Substitutions in a nanobody against EcaC

Target, EcaC from Kibdelosporangium sp. MJ126-NF4: MGMAARPIMQQPVDEKDHQRVREIVAEMDAALADLDATRFDARFTADAVFTTPAGQRFVGWEDITAYHQQALAAAPDGYRSHYTIDRLAFPTTDVAVVWVRQQVSLAEGTFSNVGTWVLIKKENTWWIHTIQNTGVK

Starting nanobody (VHH): QVQLVESGGGLVQSGDSLRLSCTASGRSISTLSLGWYRQAPGKRRELVADISSGGRINYADSVKGRFTISRDNTKDTVYLQMNSLKPEDTAVYYCNAFSFRTYEQYWGKGTQVTVSS

Predicted complex (target, then binder):
Amino acid sequence: MGMAARPIMQQPVDEKDHQRVREIVAEMDAALADLDATRFDARFTADAVFTTPAGQRFVGWEDITAYHQQALAAAPDGYRSHYTIDRLAFPTTDVAVVWVRQQVSLAEGTFSNVGTWVLIKKENTWWIHTIQNTGVK
Amino acid sequence: QVQLVESGGGLVQSGDSLRLSCTASGRSISTLSLGWYRQAPGKRRELVADISSGGRINYADSVKGRFTISRDNTKDTVYLQMNSLKPEDTAVYYCNAFSFRTYEQYWGKGTQVTVSS
Repeated sequence: MGMAARPIMQQPVDEKDHQRVREIVAEMDAALADLDATRFDARFTADAVFTTPAGQRFVGWEDITAYHQQALAAAPDGYRSHYTIDRLAFPTTDVAVVWVRQQVSLAEGTFSNVGTWVLIKKENTWWIHTIQNTGVK
Repeated sequence: QVQLVESGGGLVQSGDSLRLSCTASGRSISTLSLGWYRQAPGKRRELVADISSGGRINYADSVKGRFTISRDNTKDTVYLQMNSLKPEDTAVYYCNAFSFRTYEQYWGKGTQVTVSS
């Protein structure tokens, strides 16, 4: 008797759910282009967790948005950010995992971060519960 | 490693002025965004003013017209000129620095400002 094959956790999902998750990433990208923390943080759950590429962890929407309001208000001239989706998967019909690359442009050069985003569908609405970022050398 | 040391706090009377300084060591501040925050007893720390590496400035509404933030990159120092001080300005004032390259944030230990009526 051979070992059972490793399961594939990806579930069939409605194309509208796939589209909505991609649209959330695009909305957050546009919010950063406008340096608009209110729009950037609009989809976080009340108990969301956000970890910066430097390893600083913020727990709860209030702390997350206080951090983003602060940081974006002080953004230097020429700061630009662009998100690219490397992979999108649905381990369940109500859970999406997005692997996102952020490219950041500053006067001193271009830098990147990668992130794992976990989104949860509740009452037909997708919310961001967790974003974990890692700096790329 | 960036270390921030505030100075210039003290006890003053309503209407007086103070100038706070924050000197950085460990690296140049030229690529950092800098700010002043304050925390009164029993309250959350709040933004007073910040200044980006390119010179863009923001103020809290409660201090606009009275406080002025500035930076001197050759001395690795950020300043807060506080005019027309009020008892409501009483707080510990903290210097903050942030790198948009590394997303690292640095805080000073704070300097006390007390404004008597």

The site centered on a target helix carrying Tyr67, Gln70, Ala71, Ala73 and Ala74, and the following loop with Ala75, Pro76, Asp77 and Tyr79. Beside these lay the target's Pro53 and strand residues including Gln102, Leu106 and Phe111. In the starting binder, CDR1 and CDR2 met the end of the helix and the loop, while CDR3 presented Phe98, Phe100, Arg101 and Tyr103 to a largely nonpolar surface.

Residues are numbered sequentially along each chain, without an antibody numbering scheme. Each step modified the best design so far, called the template. All structures and binding outcomes here were computed, and none was measured.

1. Tyr103Ile in the binder was expected to lower affinity for the target. This CDR3 tyrosine had rested against target Pro53 and hydrogen-bonded to target Gln102. Isoleucine has neither the ring nor the hydroxyl, which may explain the loss, but the variant could not be placed reliably on the target. The starting design remained the template.

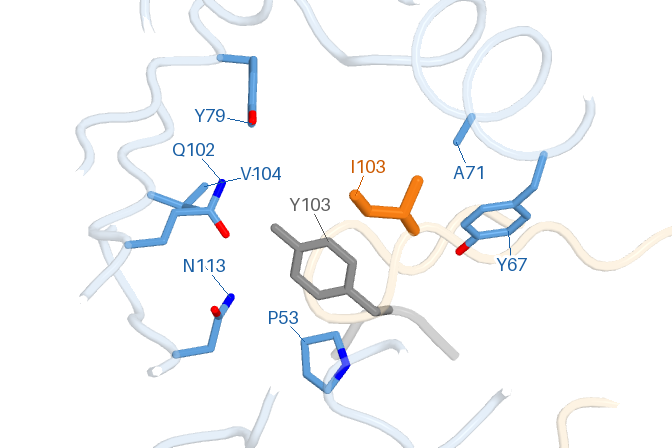
Tyr103Ile, with the old side chain in gray, the new one in orange, and target residues including Pro53, Gln102 and Asn113 in blue. Dashes in these pictures mark polar contacts in a single prediction; the text counts only contacts that most of the models share.

2. With Ser52Asn in place, predicted binding rose sharply. The CDR2 serine had only grazed target Ala74, Ala75 and Pro76. Asparagine lay against Pro76 and formed hydrogen bonds to the target's Ala75 backbone and to Asp77. Nearby, binder Ser33 gained packing against target Ala74, and binder Arg56 gained a bond to the target's Ala73 backbone. The longer amide probably reached polar groups that serine could not. Asn52 was carried forward.

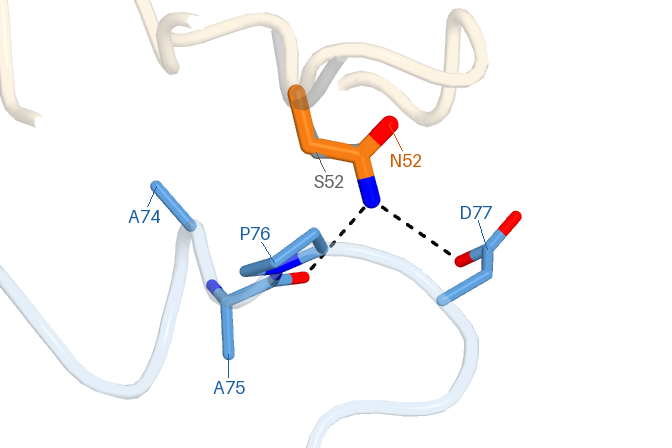
Ser52Asn beside target Ala74, Ala75, Pro76 and Asp77.

3. The Arg56Val + Glu104Tyr variant's affinity was estimated to be far lower than the template's. In CDR2, Arg56 had bonded to the backbone of target Ala73 and Ala75 and formed a salt bridge with Asp77, whereas Glu104 in CDR3 had only brushed target Ala54. The variant gave no dependable complex. Losing the arginine's polar contacts seemed the likelier cause, although the two substitutions were not separated. Neither was kept.

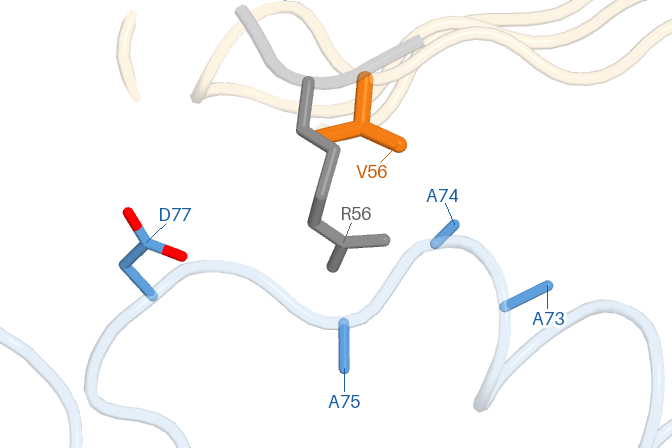
Arg56Val with target Ala73, Ala74, Ala75 and Asp77.

4. Phe100Val in the binder was expected to raise affinity. The CDR3 phenylalanine had touched target Ala71, Ala74, Ala75, Pro76, Tyr79 and Leu106, and valine kept all but Ala71 and Ala75. Around it, binder Phe98 reached target Ala74, and binder Tyr103 gained packing against target Phe111 and a hydrogen bond to Asn113. The binder gave up Ser33's hydrogen bond and Asp50's packing at target Ala74, along with Tyr37's packing at target Gln70. The smaller side chain may have let its CDR3 neighbors settle more favorably. Val100 joined the template.

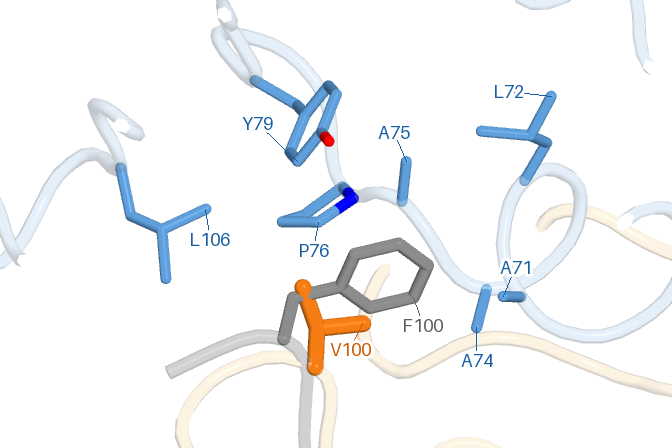
Phe100Val among target Ala71, Ala74, Pro76, Tyr79 and Leu106.

5. With Tyr103Ile in place, this time alongside Asn52 and Val100, modelled binding fell steeply. The tyrosine now lay against target Pro53, Phe111 and Asn113 and hydrogen-bonded to Asn113. Again, the isoleucine variant had no trustworthy placement. The penalty was larger than in step 1, perhaps because the tyrosine had taken on more of the interface. Tyr103 stayed.

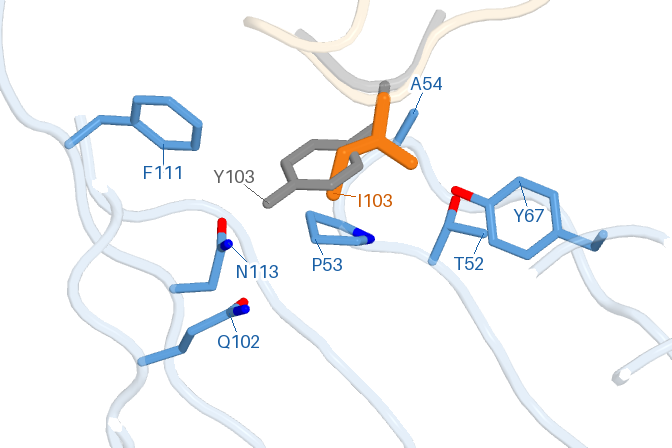
Tyr103Ile laid onto the earlier design's pose, with target Pro53, Phe111 and Asn113.

6. The Asn96Lys variant's affinity was estimated to be far below the template's. At this CDR3 position, both residues hydrogen-bonded to target Gln70. However, binder Gln105 lost its own bond to Gln70, and binder Tyr103 lost its packing against target Asn113. The long, charged lysine probably preserved the local bond at its neighbors' expense. It was discarded.

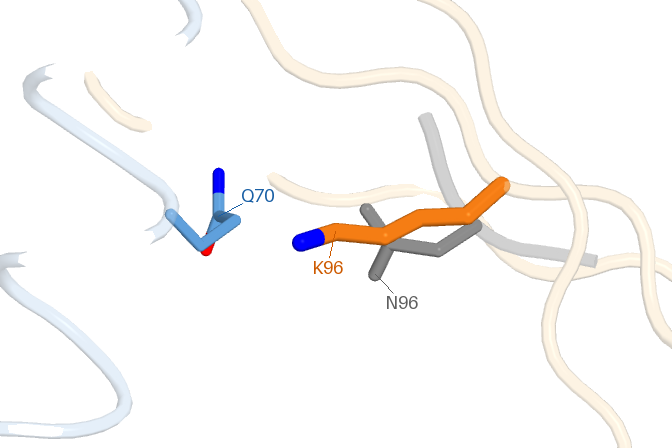
Asn96Lys next to target Gln70.

7. Val100Trp in the binder was expected to lower affinity greatly. Tryptophan kept valine's contacts with target Pro76, Tyr79 and Leu106 and added Ala71, Leu72 and Ala75, but lost Ala74. Binder Ser33 and Asn52 also stopped packing against that alanine, and the salt bridge from framework Arg44 to target Asp63 disappeared. New hydrogen bonds from binder Ser33 and Asn58 to the target backbone did not compensate. The bulky indole may have shifted the way the whole binder sat. Val100 was retained.

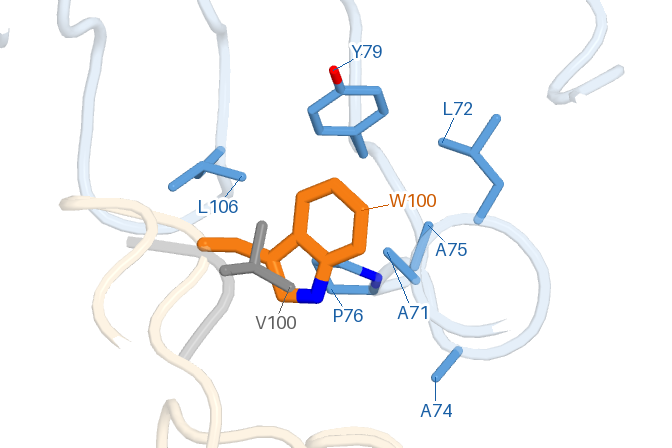
Val100Trp among target Ala71, Leu72, Ala74, Pro76, Tyr79 and Leu106.

8. With Val100Leu + Arg101Tyr in place, predicted binding fell sharply. Val100 had fitted against target Ala74, Pro76, Tyr79 and Leu106, and its CDR3 neighbor Arg101 against target Phe111. No reliable complex emerged for the variant, so there were no new contacts to show whether the longer leucine, the aromatic replacement for arginine or both were responsible. The template was unchanged.

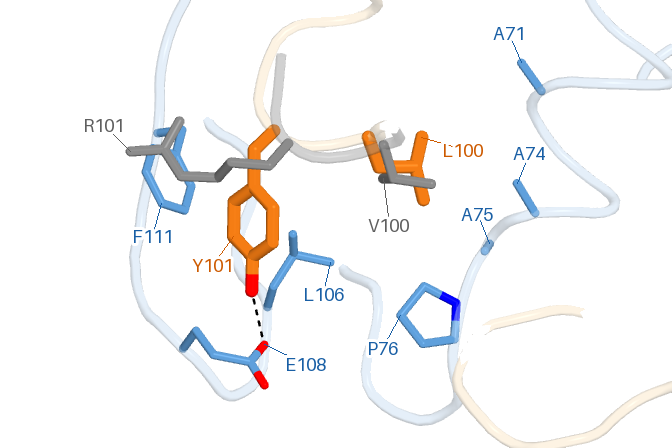
Val100Leu + Arg101Tyr with target Ala74, Pro76, Leu106, Glu108 and Phe111.

9. The Tyr103Phe variant's affinity was estimated to be lower than the template's. Phenylalanine still met target Pro53, but lost the hydrogen bond to target Asn113 and the packing against both Asn113 and Phe111. Only the hydroxyl had been removed, which suggested that it both supplied a bond and held the ring in position. The penalty was milder than isoleucine's on the same template, so the ring probably contributed too. Tyrosine was kept.

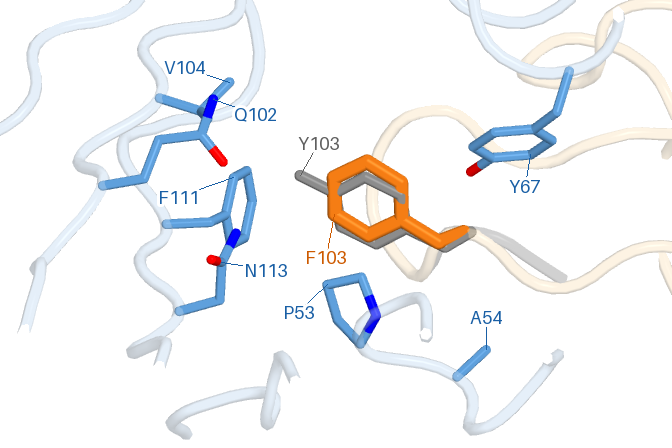
Tyr103Phe near target Pro53, Gln102, Phe111 and Asn113.

10. Glu104Trp in the binder was expected to weaken binding greatly. Tryptophan packed against target Ala54, which glutamate had scarcely reached, and binder Tyr103 gained a hydrogen bond to target Gln102. In exchange, Tyr103 lost its packing against target Asn113, and binder Gln105 lost a bond to target Gln56. The large ring seemed to disturb the CDR3 residues on either side of it, and it was not adopted.

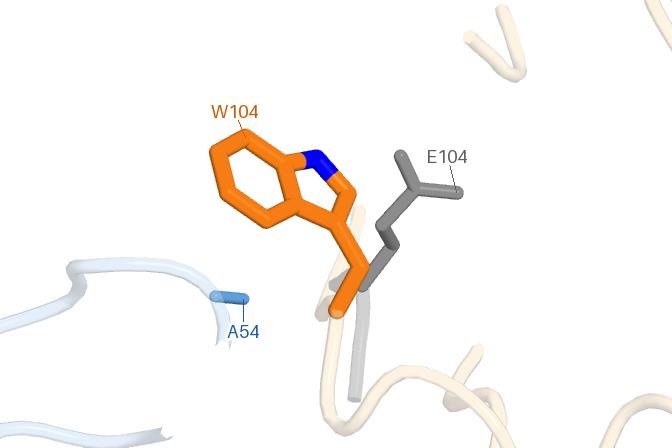
Glu104Trp beside target Ala54.

11. With Ser53Thr in place, computed binding stayed about level. Both side chains made only glancing contact with target Pro76. This CDR2 position lay at the edge of the interface, where an extra methyl group apparently had little to gain or disrupt. The template kept Ser53.

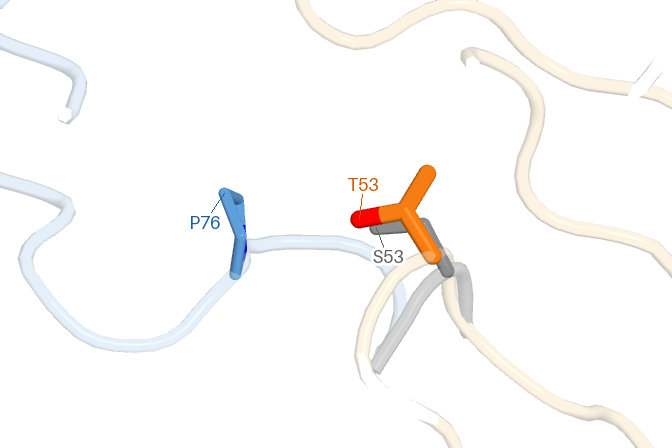
Ser53Thr beside target Pro76.

12. The Phe98Glu + Val100Tyr variant's affinity was estimated to be far lower than the template's. Phe98 had covered Tyr67, Ala71 and Ala74 on the target helix, whereas glutamate offered only a hydrogen bond to Tyr67. Tyr100 spread farther than valine and bonded to the backbone of target Ala71. Elsewhere, binder Ser33 and Tyr103 lost packing against target Ala74 and Asn113, respectively, and binder Asn96 lost its bond to target Gln70. A charge on a nonpolar patch and extra bulk at position 100 could each have contributed. Both substitutions were dropped.

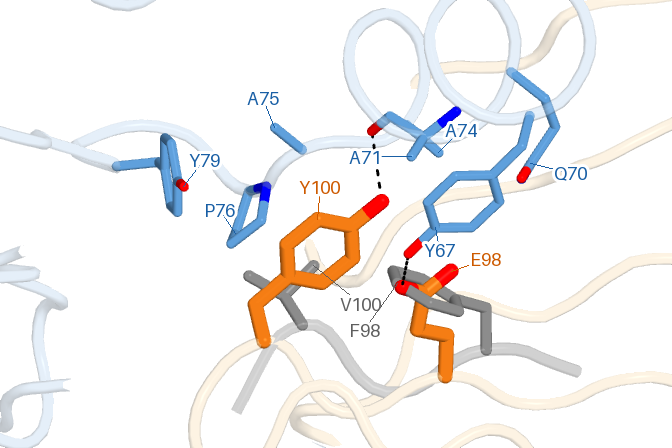
Phe98Glu + Val100Tyr with target Tyr67, Gln70, Ala71, Ala74 and Tyr79.

13. Ser33Ala in the binder was expected to raise affinity. This CDR1 residue sat against target Ala74 before and after, and the only other change was a lost hydrogen bond between framework Tyr37 and target Gln70. The contacts therefore did not explain the gain. Serine had lacked its bond to the target backbone since step 4, so removing a hydroxyl beside a nonpolar surface may have helped. Ala33 entered the template.

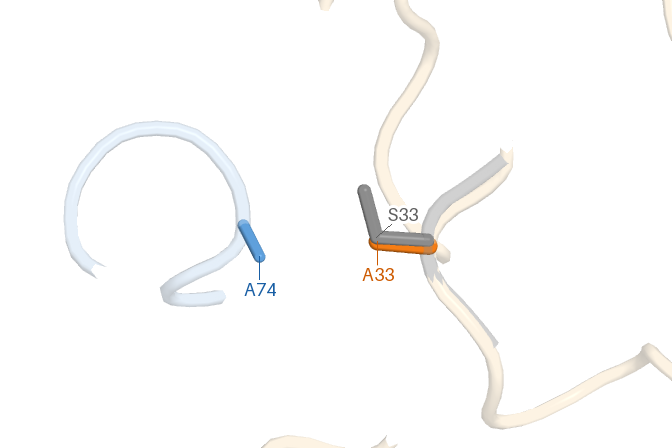
Ser33Ala against target Ala74.

14. With Asn58Arg + Gln105Asn in place, predicted binding rose. In CDR2, Arg58 packed against target Ala73, which asparagine had only skimmed. In CDR3, the shorter Asn105 kept the hydrogen bond to target Gln70 and lost the one to target Gln56, while binder Phe98 gained packing against Gln70. A closer fit along the helix was a plausible reason, but neither substitution could be credited alone. Both were carried forward.

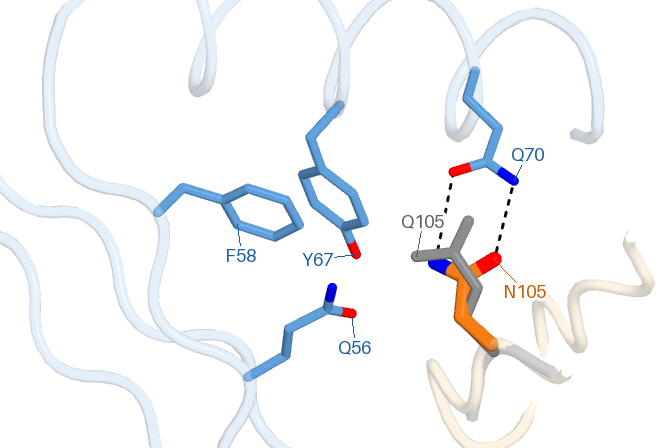
Gln105Asn with target Gln56, Phe58, Tyr67 and Gln70.

15. The Asn52Val variant's affinity was estimated to be far below the template's. Valine preserved the packing against target Ala74 but could not replace asparagine's hydrogen bond to the Ala75 backbone. Packing of binder Phe98 against target Gln70 and of binder Arg101 against target Leu106 also disappeared. Together with step 2, this suggested that position 52 needed both reach and polarity, since serine was short and valine nonpolar. Asn52 stayed.

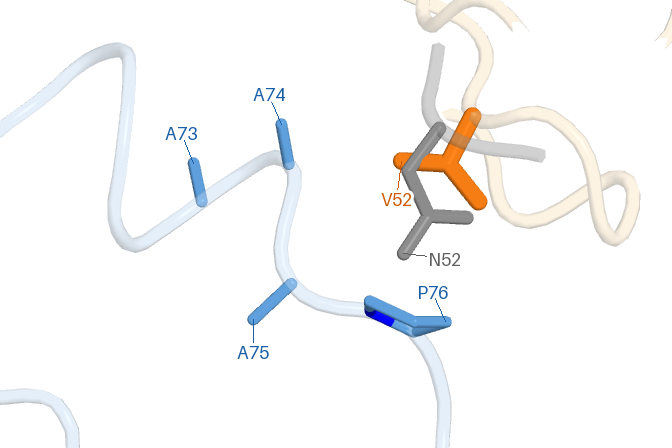
Asn52Val beside target Ala73, Ala74, Ala75 and Pro76.

16. Asp50Glu + Val100Ala in the binder was expected to lower affinity greatly. Position 50 in CDR2 had only marginal contact with the target helix with either acidic residue. At position 100, valine's packing against target Ala74, Pro76 and Tyr79 gave way to faint contacts. Binder Arg58 gained a bond to the backbone of target Gln69, while binder Tyr103 lost packing against target Asn113. Alanine probably left the nonpolar patch underfilled, though a cost from Glu50 could not be excluded. Neither was kept.

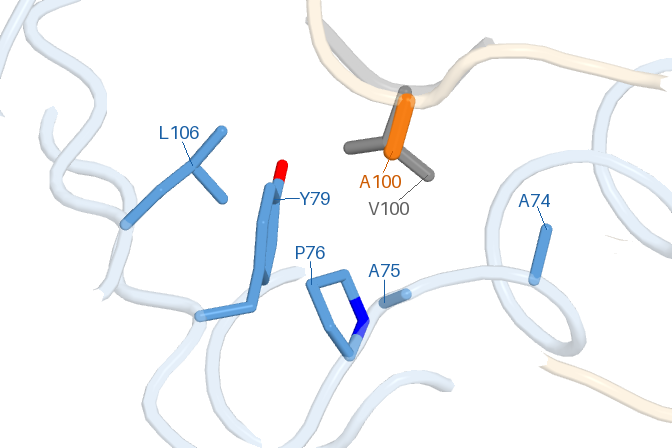
Val100Ala among target Ala74, Ala75, Pro76, Tyr79 and Leu106.

17. With Val100Met + Arg101Phe in place, modelled binding fell. Methionine kept target Pro76 and Tyr79 but exchanged Ala74 for Ala71 and Ala75. Phe101 kept target Leu106 but met Glu108 instead of Phe111, and binder Tyr103 again lost packing against target Asn113. Either the longer side chain at position 100 or the loss of a positive charge near a target glutamate might have been responsible. The pair was set aside.

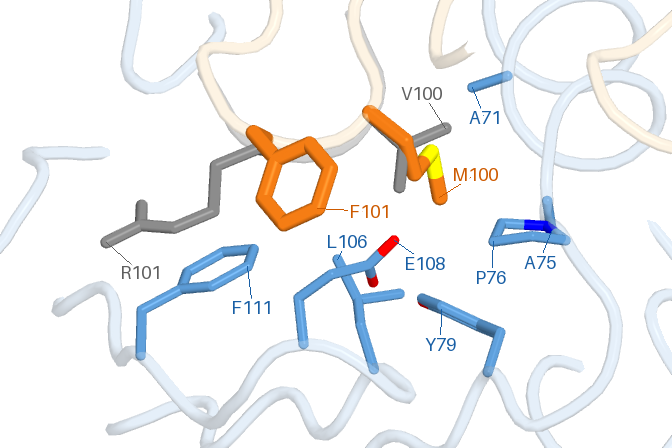
Val100Met + Arg101Phe with target Pro76, Tyr79, Leu106, Glu108 and Phe111.

18. The Val100Tyr variant's affinity was estimated to be far lower than the template's. Tyrosine retained target Ala74, Pro76 and Tyr79, added Ala71 and Ala75, and hydrogen-bonded to Tyr79. Only the packing of binder Arg101 against target Leu106 was lost, so the contacts did not account for so large a drop. Phenylalanine and tryptophan had also fared worse than valine, which suggested that an aromatic ring here strained the surrounding fit. Val100 remained.

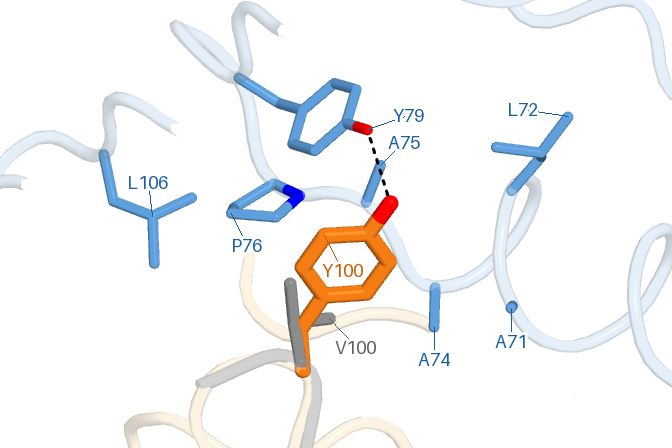
Val100Tyr among target Ala71, Ala74, Ala75, Pro76, Tyr79 and Leu106.

The best design was the template from step 14, carrying Ser33Ala + Ser52Asn + Asn58Arg + Phe100Val + Gln105Asn. Its predicted binding was far better than that of the starting nanobody, and its interface was modelled with confidence.

Final nanobody: QVQLVESGGGLVQSGDSLRLSCTASGRSISTLALGWYRQAPGKRRELVADINSGGRIRYADSVKGRFTISRDNTKDTVYLQMNSLKPEDTAVYYCNAFSVRTYENYWGKGTQVTVSS

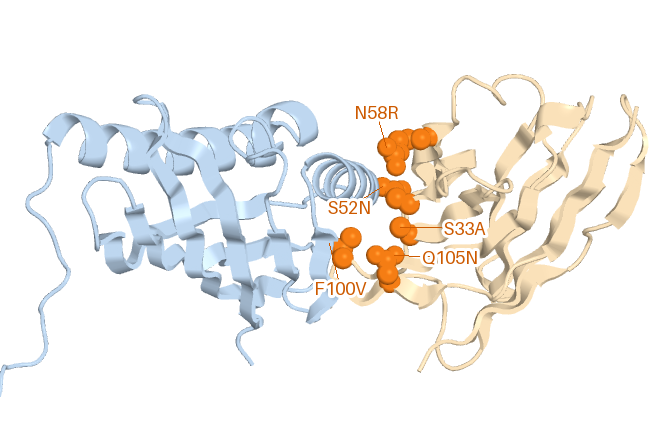
The whole final complex, with the target in pale blue, the binder in pale orange, and side chains that differ from the start as orange spheres.

Where the target's alanine-rich helix turned into a loop, the predictions favored polar CDR2 side chains long enough to reach the target backbone. Binder Asn52 bonded to target Ala75, and binder Arg56 bonded to target Ala73 and Ala75 while pairing with Asp77. Beside them, a small nonpolar residue at binder position 33 suited target Ala74. Along the helix, the favored arrangement had binder Phe98 covering target Tyr67, Ala71 and Ala74, with the short amides of binder Asn96 and Asn105 bonded to target Gln70 and binder Arg58 against target Ala73. The evidence for binder positions 56, 58, 98 and 105 came only from paired substitutions, as did that for Arg101, which lay over target Leu106 and Phe111.

In CDR3, the clearest predicted preferences were a compact valine at position 100, facing target Ala74, Pro76 and Tyr79, and a tyrosine at 103, with its ring against target Pro53 and Phe111 and a hydrogen bond to Asn113. The predictions disfavored aromatic bulk at binder position 100, tryptophan at 104, lysine at 96, valine at 52, and removal of the ring or hydroxyl at 103. Alanine, leucine and methionine at 100 also lost ground, though each came with a second substitution. Overall, the predictions favored side chains that fitted their own patch and let their neighbors stay seated, even when a larger residue touched more of the target.